Q: The target is MraZ, a transcriptional regulator from Bacillota: MLVGKYQNSIDAKGRMIVPAKFRDELGQKCIVSKAIDKCLEIHPMSEWERFMEKLSKLPTADPKARQLARHFYASAVEGEIDKQGRLTLPQELREYANIGKDLVTVGSYEKIEVWSKEEWDSSENTKEMDPSQLAESMMNYDF

The starting nanobody is: EVQLVESGGGLVQAGGSLRLSCVASGIGSSLEAMAWYRQPPGNERDWVATILKPYIIYADSVKGRFTVSRDNAKNTLYLQMNSLEPEDTATYYCWDILSDIWGQGTLVTVSS

A model of the two together, with the target as the first chain:
Amino acid sequence: MLVGKYQNSIDAKGRMIVPAKFRDELGQKCIVSKAIDKCLEIHPMSEWERFMEKLSKLPTADPKARQLARHFYASAVEGEIDKQGRLTLPQELREYANIGKDLVTVGSYEKIEVWSKEEWDSSENTKEMDPSQLAESMMNYDF
Amino acid sequence: EVQLVESGGGLVQAGGSLRLSCVASGIGSSLEAMAWYRQPPGNERDWVATILKPYIIYADSVKGRFTVSRDNAKNTLYLQMNSLEPEDTATYYCWDILSDIWGQGTLVTVSS
Repeated sequence: MLVGKYQNSIDAKGRMIVPAKFRDELGQKCIVSKAIDKCLEIHPMSEWERFMEKLSKLPTADPKARQLARHFYASAVEGEIDKQGRLTLPQELREYANIGKDLVTVGSYEKIEVWSKEEWDSSENTKEMDPSQLAESMMNYDF
Repeated sequence: EVQLVESGGGLVQAGGSLRLSCVASGIGSSLEAMAWYRQPPGNERDWVATILKPYIIYADSVKGRFTVSRDNAKNTLYLQMNSLEPEDTATYYCWDILSDIWGQGTLVTVSS
């Protein structure tokens, strides 16, 4: 279970220190991909397989479902956390997420989100609803 | 552009086996991200298996009976189907996920 928020940085070679609390949950190998938002996702291997199953079950008659699958699959790369706890973020992924130097890493239960500090602050500053308003808006959905 | 051609379908008795082939050609074909889907008569396409090297995942209904393999020299994806059941009757399609290209399909009919 991946939870919590941490601030960290990326070095000149594109390596980030993975928060120690996340390393045991991730294991030595993981999958790094684009997110829907302007950030990256890091999946434990078992969660990546489960995510692939979810994507595979989307209705293929819908071109948006196929585009969503391509978004994740085309960007997915296997990452390895070294003995110093570092994970290399490929340049193409860093460009997608506007990653410069300062990062915010967020546990999202099944995965980790990696945000540039700027993108994180921008997404928080442009919220139009607080959490209670969001919860009320979702009560009309039948889940 | 990528082109996919499925073959190997046909009529088989329940309990039998078939091997389907999906031959990929054209610039950009790599077999790196591929899938098998099937469309039973009068129904929507159902997921069978997804390949995203090195991962292969299968739908629960086919686990243990179906196996995906690749021959990179022939640029061909295979679906080995064993212990076939009448419920496996469908047109089988391969899909190149990255190019969003589908084959024309190959019909598998499993008689009781």

Where does it sit?

A: Every structure and binding effect here is a prediction, with no experiment behind it. Numbering runs sequentially along each chain. The binder's CDR2 meets a helical target surface around Trp48, Glu49 and Met52 and reaches Glu78 on a strand. CDR3 faces the target's helical Arg66, Arg70 and Tyr73. Each variant is compared with the reference, the best design so far.

Q: What do L52I, Y55L and I57F do in CDR2?

A: Predicted affinity is far lower. All three original side chains touch target Met52, and binder Tyr55 also hydrogen-bonds to target Glu78. Reshaping them together may spoil the fit, but the variant has no reliable pose to check.

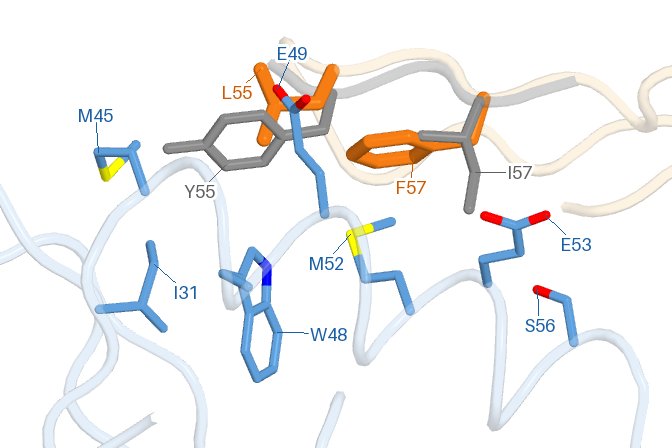
Y55L and I57F are overlaid on the reference pose near target Trp48, Met52 and Glu53, with old side chains gray, new ones orange and target residues blue. The close-ups each come from a single predicted structure, whose polar contacts are dashed; some don't hold up in repeat predictions, and the text doesn't count them.

Q: And L98S with D100T, in CDR3?

A: This ranks far worse. Binder Leu98 normally rests against target Ala74, while Asp100 forms salt bridges with target Arg66 and Arg70. The new contacts are uncertain, but serine and threonine supply neither that hydrophobic bulk nor that charge.

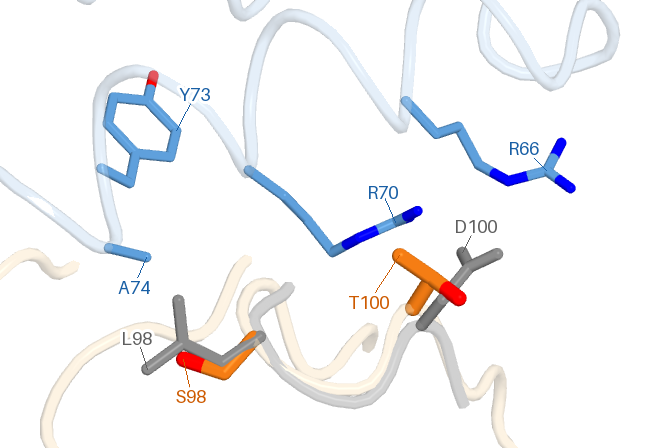
L98S and D100T are overlaid on the reference pose beside target Arg66, Arg70 and Ala74.

Q: How about Y55G, L98K and D100P?

A: By the model, binding is much less likely, and no clear pose emerges. Glycine removes a ring from CDR2, while CDR3 loses an acid and gains a positive charge that the target's arginines may repel.

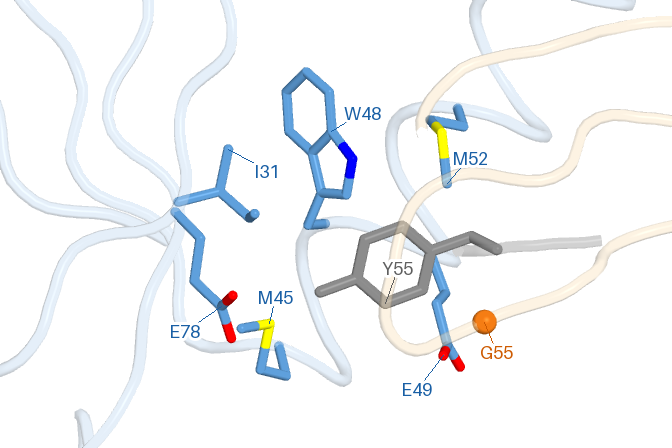
Y55G is shown with target Met45, Trp48 and Glu78.

Q: What happens with I57E and D100L?

A: They are predicted to weaken binding greatly. Binder Ile57 lies against target Met52 and Glu53, where an acid could be repelled, and leucine at 100 cannot form salt bridges. Without a dependable pose, both explanations are inferences.

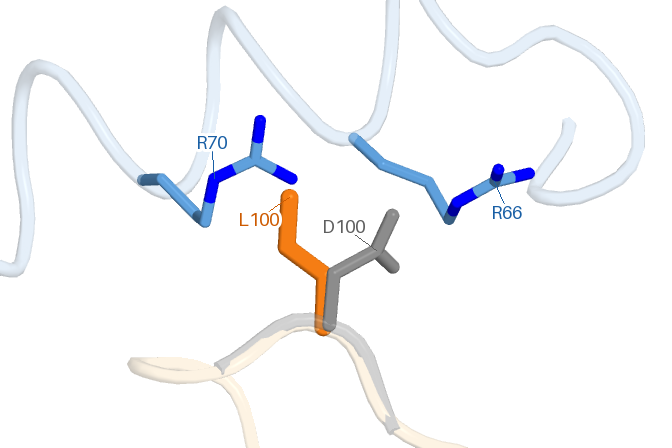
D100L is overlaid on the reference pose beside target Arg66 and Arg70.

Q: And Y55D with D100W?

A: The pair ranks far worse and cannot be placed reliably. It puts an acid near target Glu49 and Glu78 and removes one from the arginines, plausibly a poor match at both patches.

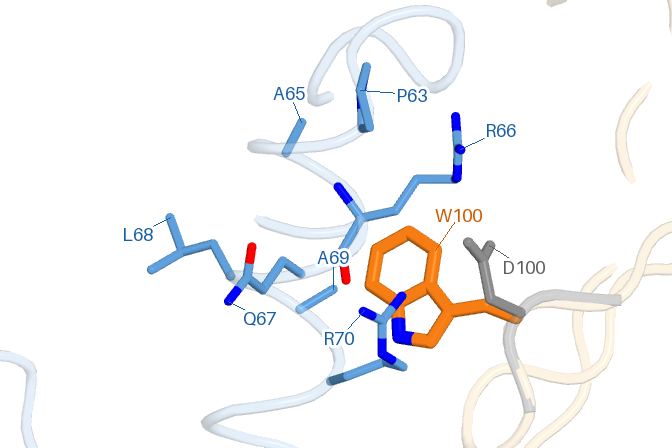
D100W is overlaid on the reference pose near target Arg66, Gln67 and Arg70.

Q: What of T50N, Y55R and D100Q?

A: Predicted affinity falls steeply, leaving the new contacts unclear. In CDR2, Thr50 originally hydrogen-bonds to target Ser56, which asparagine may not reproduce. Arginine replaces the well-packed tyrosine, and glutamine again neutralizes binder position 100.

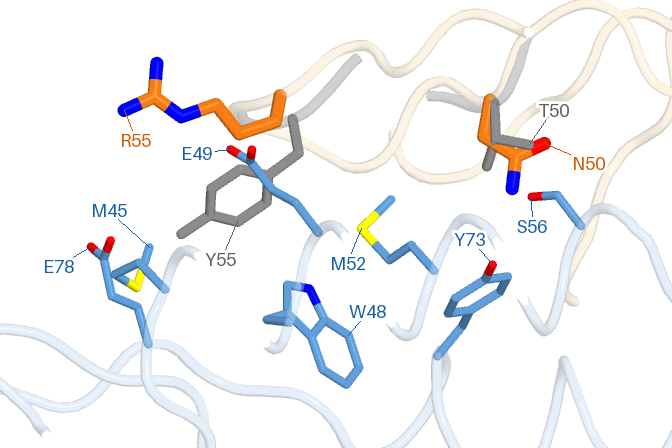
T50N and Y55R are overlaid on the reference pose near target Glu49, Ser56 and Glu78.

Q: How do K53L and Y55N fare?

A: They rank better and become the reference. Binder position 53, in CDR2, makes no lasting contact before or after. Asn55 gives up tyrosine's broad packing and its bond to target Glu78, but hydrogen-bonds to target Glu49 and still touches Met52. Binder Ile57 also reaches Glu49, while Leu52 loses contact with target Trp48 and Met52. The ring is evidently dispensable, though neither change can take sole credit.

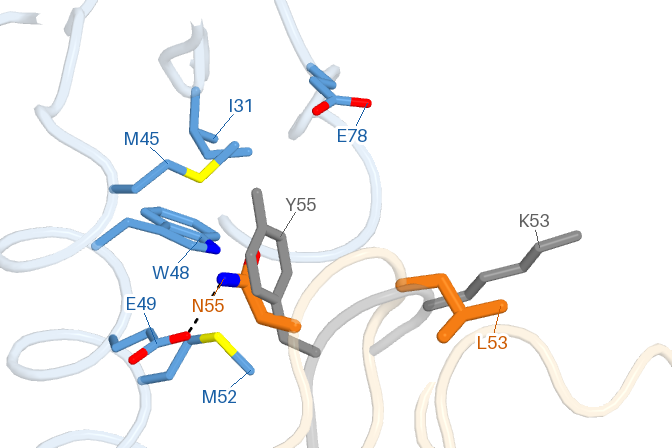
Y55N and K53L are shown with target Glu49, Met52 and Glu78.

Q: What about L52F and I56T?

A: Predicted affinity is about the same, so the reference stays. Binder Phe52 keeps leucine's contact with target Tyr73 and adds Trp48, Met52 and Ala76. CDR2 position 56 has no steady contact either way. The contacts don't explain why the extra packing brings no gain.

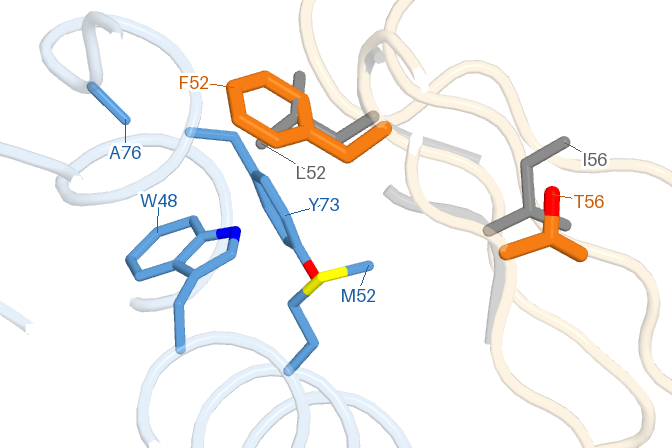
L52F and I56T are shown with target Trp48, Met52, Tyr73 and Ala76.

Q: And N55S, I97L and D100E?

A: Together they are predicted to boost binding, and all carry forward. Binder Ser55 keeps the hydrogen bond to target Glu49, and Leu97 in CDR3 stays against target Tyr73. The longer Glu100 touches both target arginines, though it retains a salt bridge only to Arg66. The backbone of binder Leu98 gains a hydrogen bond to target Arg70, so CDR3 may sit better.

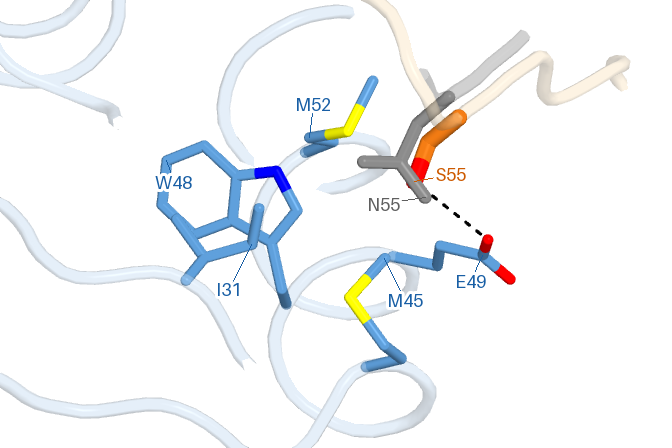
N55S is shown beside target Glu49 and Met52.

Q: What do P54I and L97V do?

A: They rank far worse. In CDR2, Ile54 keeps proline's contact with target Glu78 and adds Met45, while the smaller Val97 still touches target Tyr73. Neighboring binder residues gain packing too, so the contacts leave this drop unexplained.

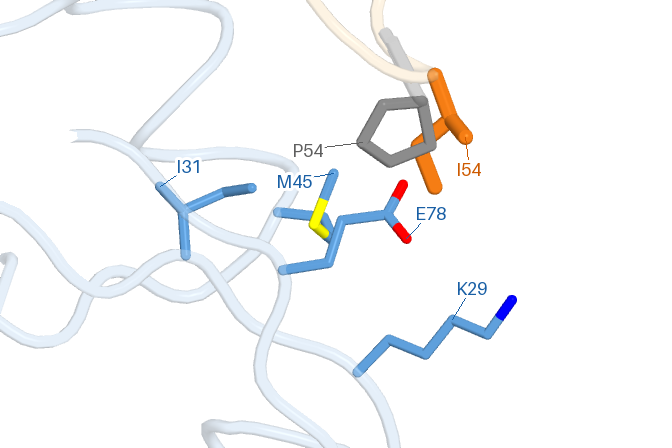
P54I is shown near target Met45 and Glu78.

Q: How about S55R with L98F?

A: Binding is much less likely, by the model, and the pose is uncertain. Binder Ser55 fits against target Glu49 and Met52, and Leu98 against target Tyr73 and Ala74. The replacements may be the wrong shape for those places, even though arginine's charge complements Glu49.

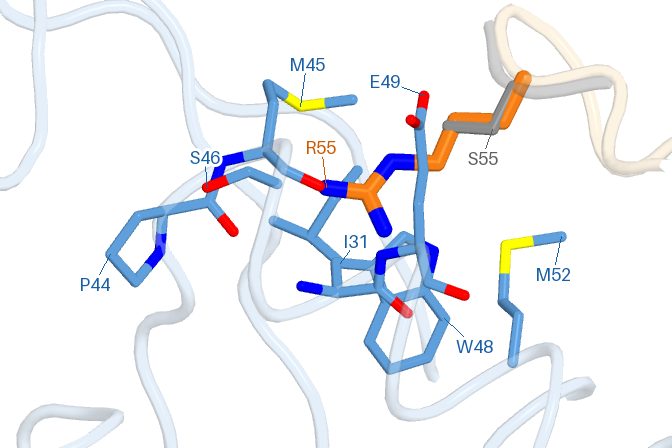
S55R is overlaid on the reference pose near target Met45, Glu49 and Met52.

Q: And T50Y with S55M?

A: Predicted affinity is far lower, with no trustworthy pose. Binder Thr50 touches target Met52 and bonds to Ser56, where tyrosine may be too large. Methionine at 55 lacks serine's hydroxyl for bonding to target Glu49.

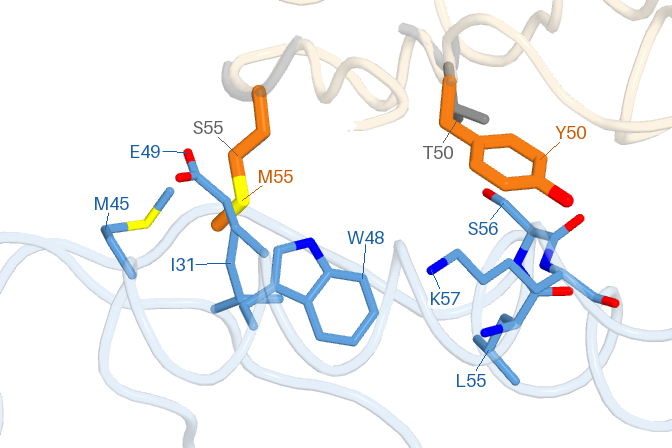
T50Y and S55M are overlaid on the reference pose near target Glu49 and Ser56.

Q: What happens with L52F and P54S?

A: They are predicted to strengthen binding and become the reference. Where leucine touches target Met52 and Tyr73, Phe52 also reaches Trp48 and Ala76. Binder Ser54 hydrogen-bonds to target Glu78 through both backbone and side chain, whereas proline has no donor to offer. Binder Leu53 now meets target Val77 and Glu78, and Glu100 gains a salt bridge to target Arg70. Since L52F gives no gain alongside I56T, serine or the combination may be responsible, though the background differs too.

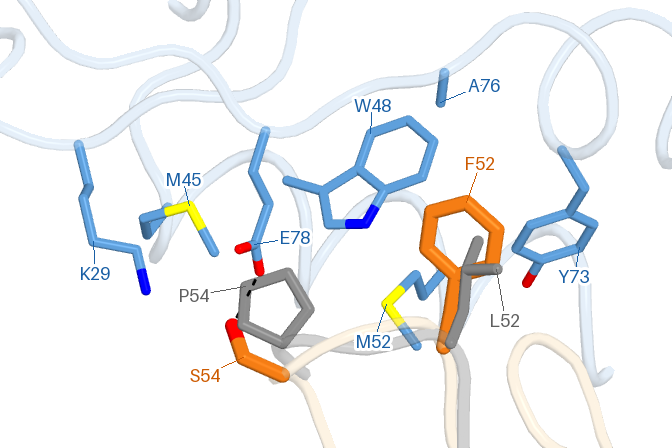
L52F and P54S are shown with target Trp48, Tyr73, Ala76 and Glu78.

Q: What of T50S and L98P?

A: This ranks far worse. Binder Ser50 keeps the bond to target Ser56 but, lacking threonine's methyl, loses Met52. Pro98 only grazes target Arg70, giving up leucine's backbone bond there and its packing against Tyr73 and Ala74. Either loss could matter.

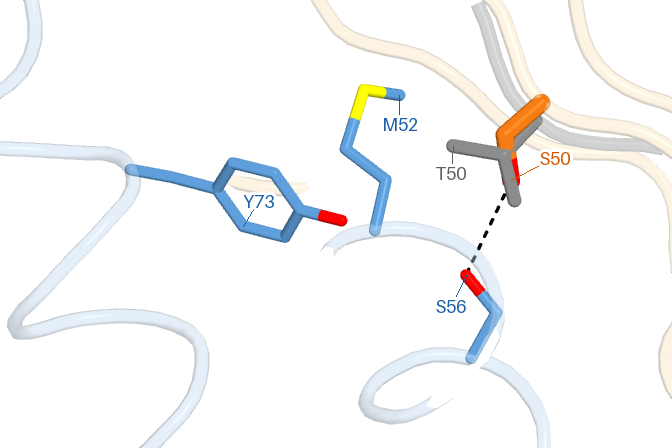
T50S is shown with target Met52, Ser56 and Tyr73.

Q: And T50P with S54D?

A: They are predicted to diminish binding sharply, and the variant's placement is unclear. Proline removes the hydroxyl facing target Ser56, and aspartate replaces a hydrogen-bond partner of target Glu78 with a charge likely to repel it.

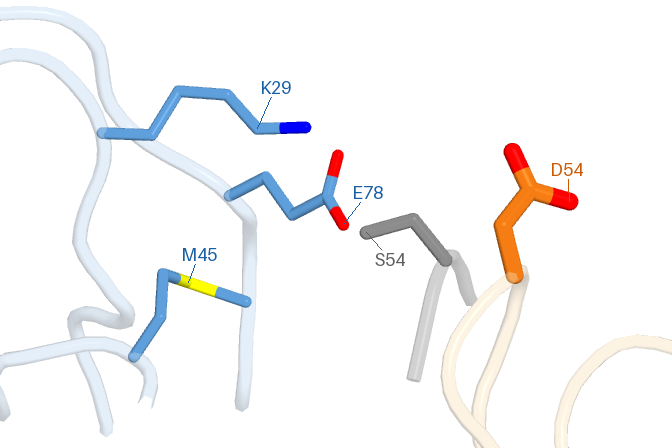
S54D is overlaid on the reference pose near target Lys29, Met45 and Glu78.

Q: How do T50Y and S54I fare?

A: Predicted affinity is much lower. Tyrosine may crowd target Met52 and Ser56, and isoleucine cannot make serine's side-chain bond to target Glu78. No reliable pose confirms either idea.

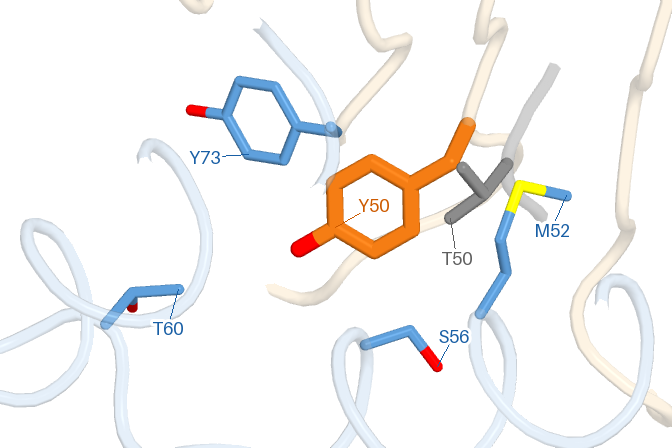
T50Y is overlaid on the reference pose near target Met52, Ser56 and Tyr73.

Q: Which design is best overall?

A: The one carrying L52F, K53L, P54S, Y55S, I97L and D100E ranks far better than the start, with a confidently predicted interface: EVQLVESGGGLVQAGGSLRLSCVASGIGSSLEAMAWYRQPPGNERDWVATIFLSSIIYADSVKGRFTVSRDNAKNTLYLQMNSLEPEDTATYYCWDLLSEIWGQGTLVTVSS

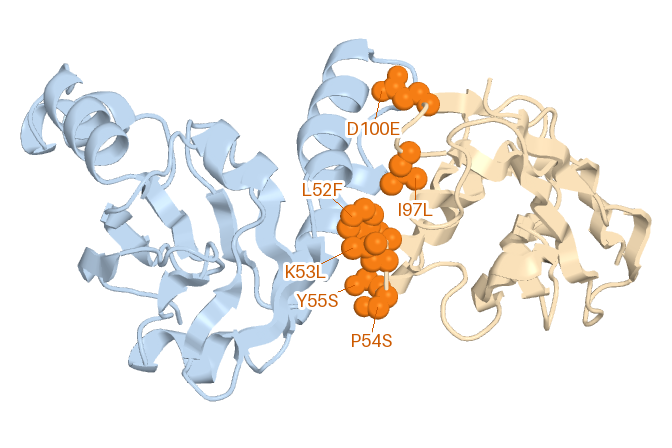
The final complex has the target in pale blue, the binder in pale orange and the changed side chains as orange spheres.

Q: So what does this target want from a binder?

A: In CDR2, the predictions favor a hydrophobic residue such as Phe52 against target Trp48, Met52 and Tyr73. Around it they favor small hydrogen-bonding side chains: Thr50 for target Ser56, Ser54 for target Glu78 and Ser55 for target Glu49. In CDR3, they favor leucines at 97 and 98 against target Tyr73 and Ala74, plus an acid at 100 facing target Arg66 and Arg70. Binder framework residues Tyr37, Trp47 and Trp102 also contact the target, but no variant tests them.

The predictions disfavor variants that neutralize binder position 100, replace Thr50 or Leu98, or put acids at 54, 55 or 57 beside the target's glutamates. These changes always come with others, so each individual preference remains an inference.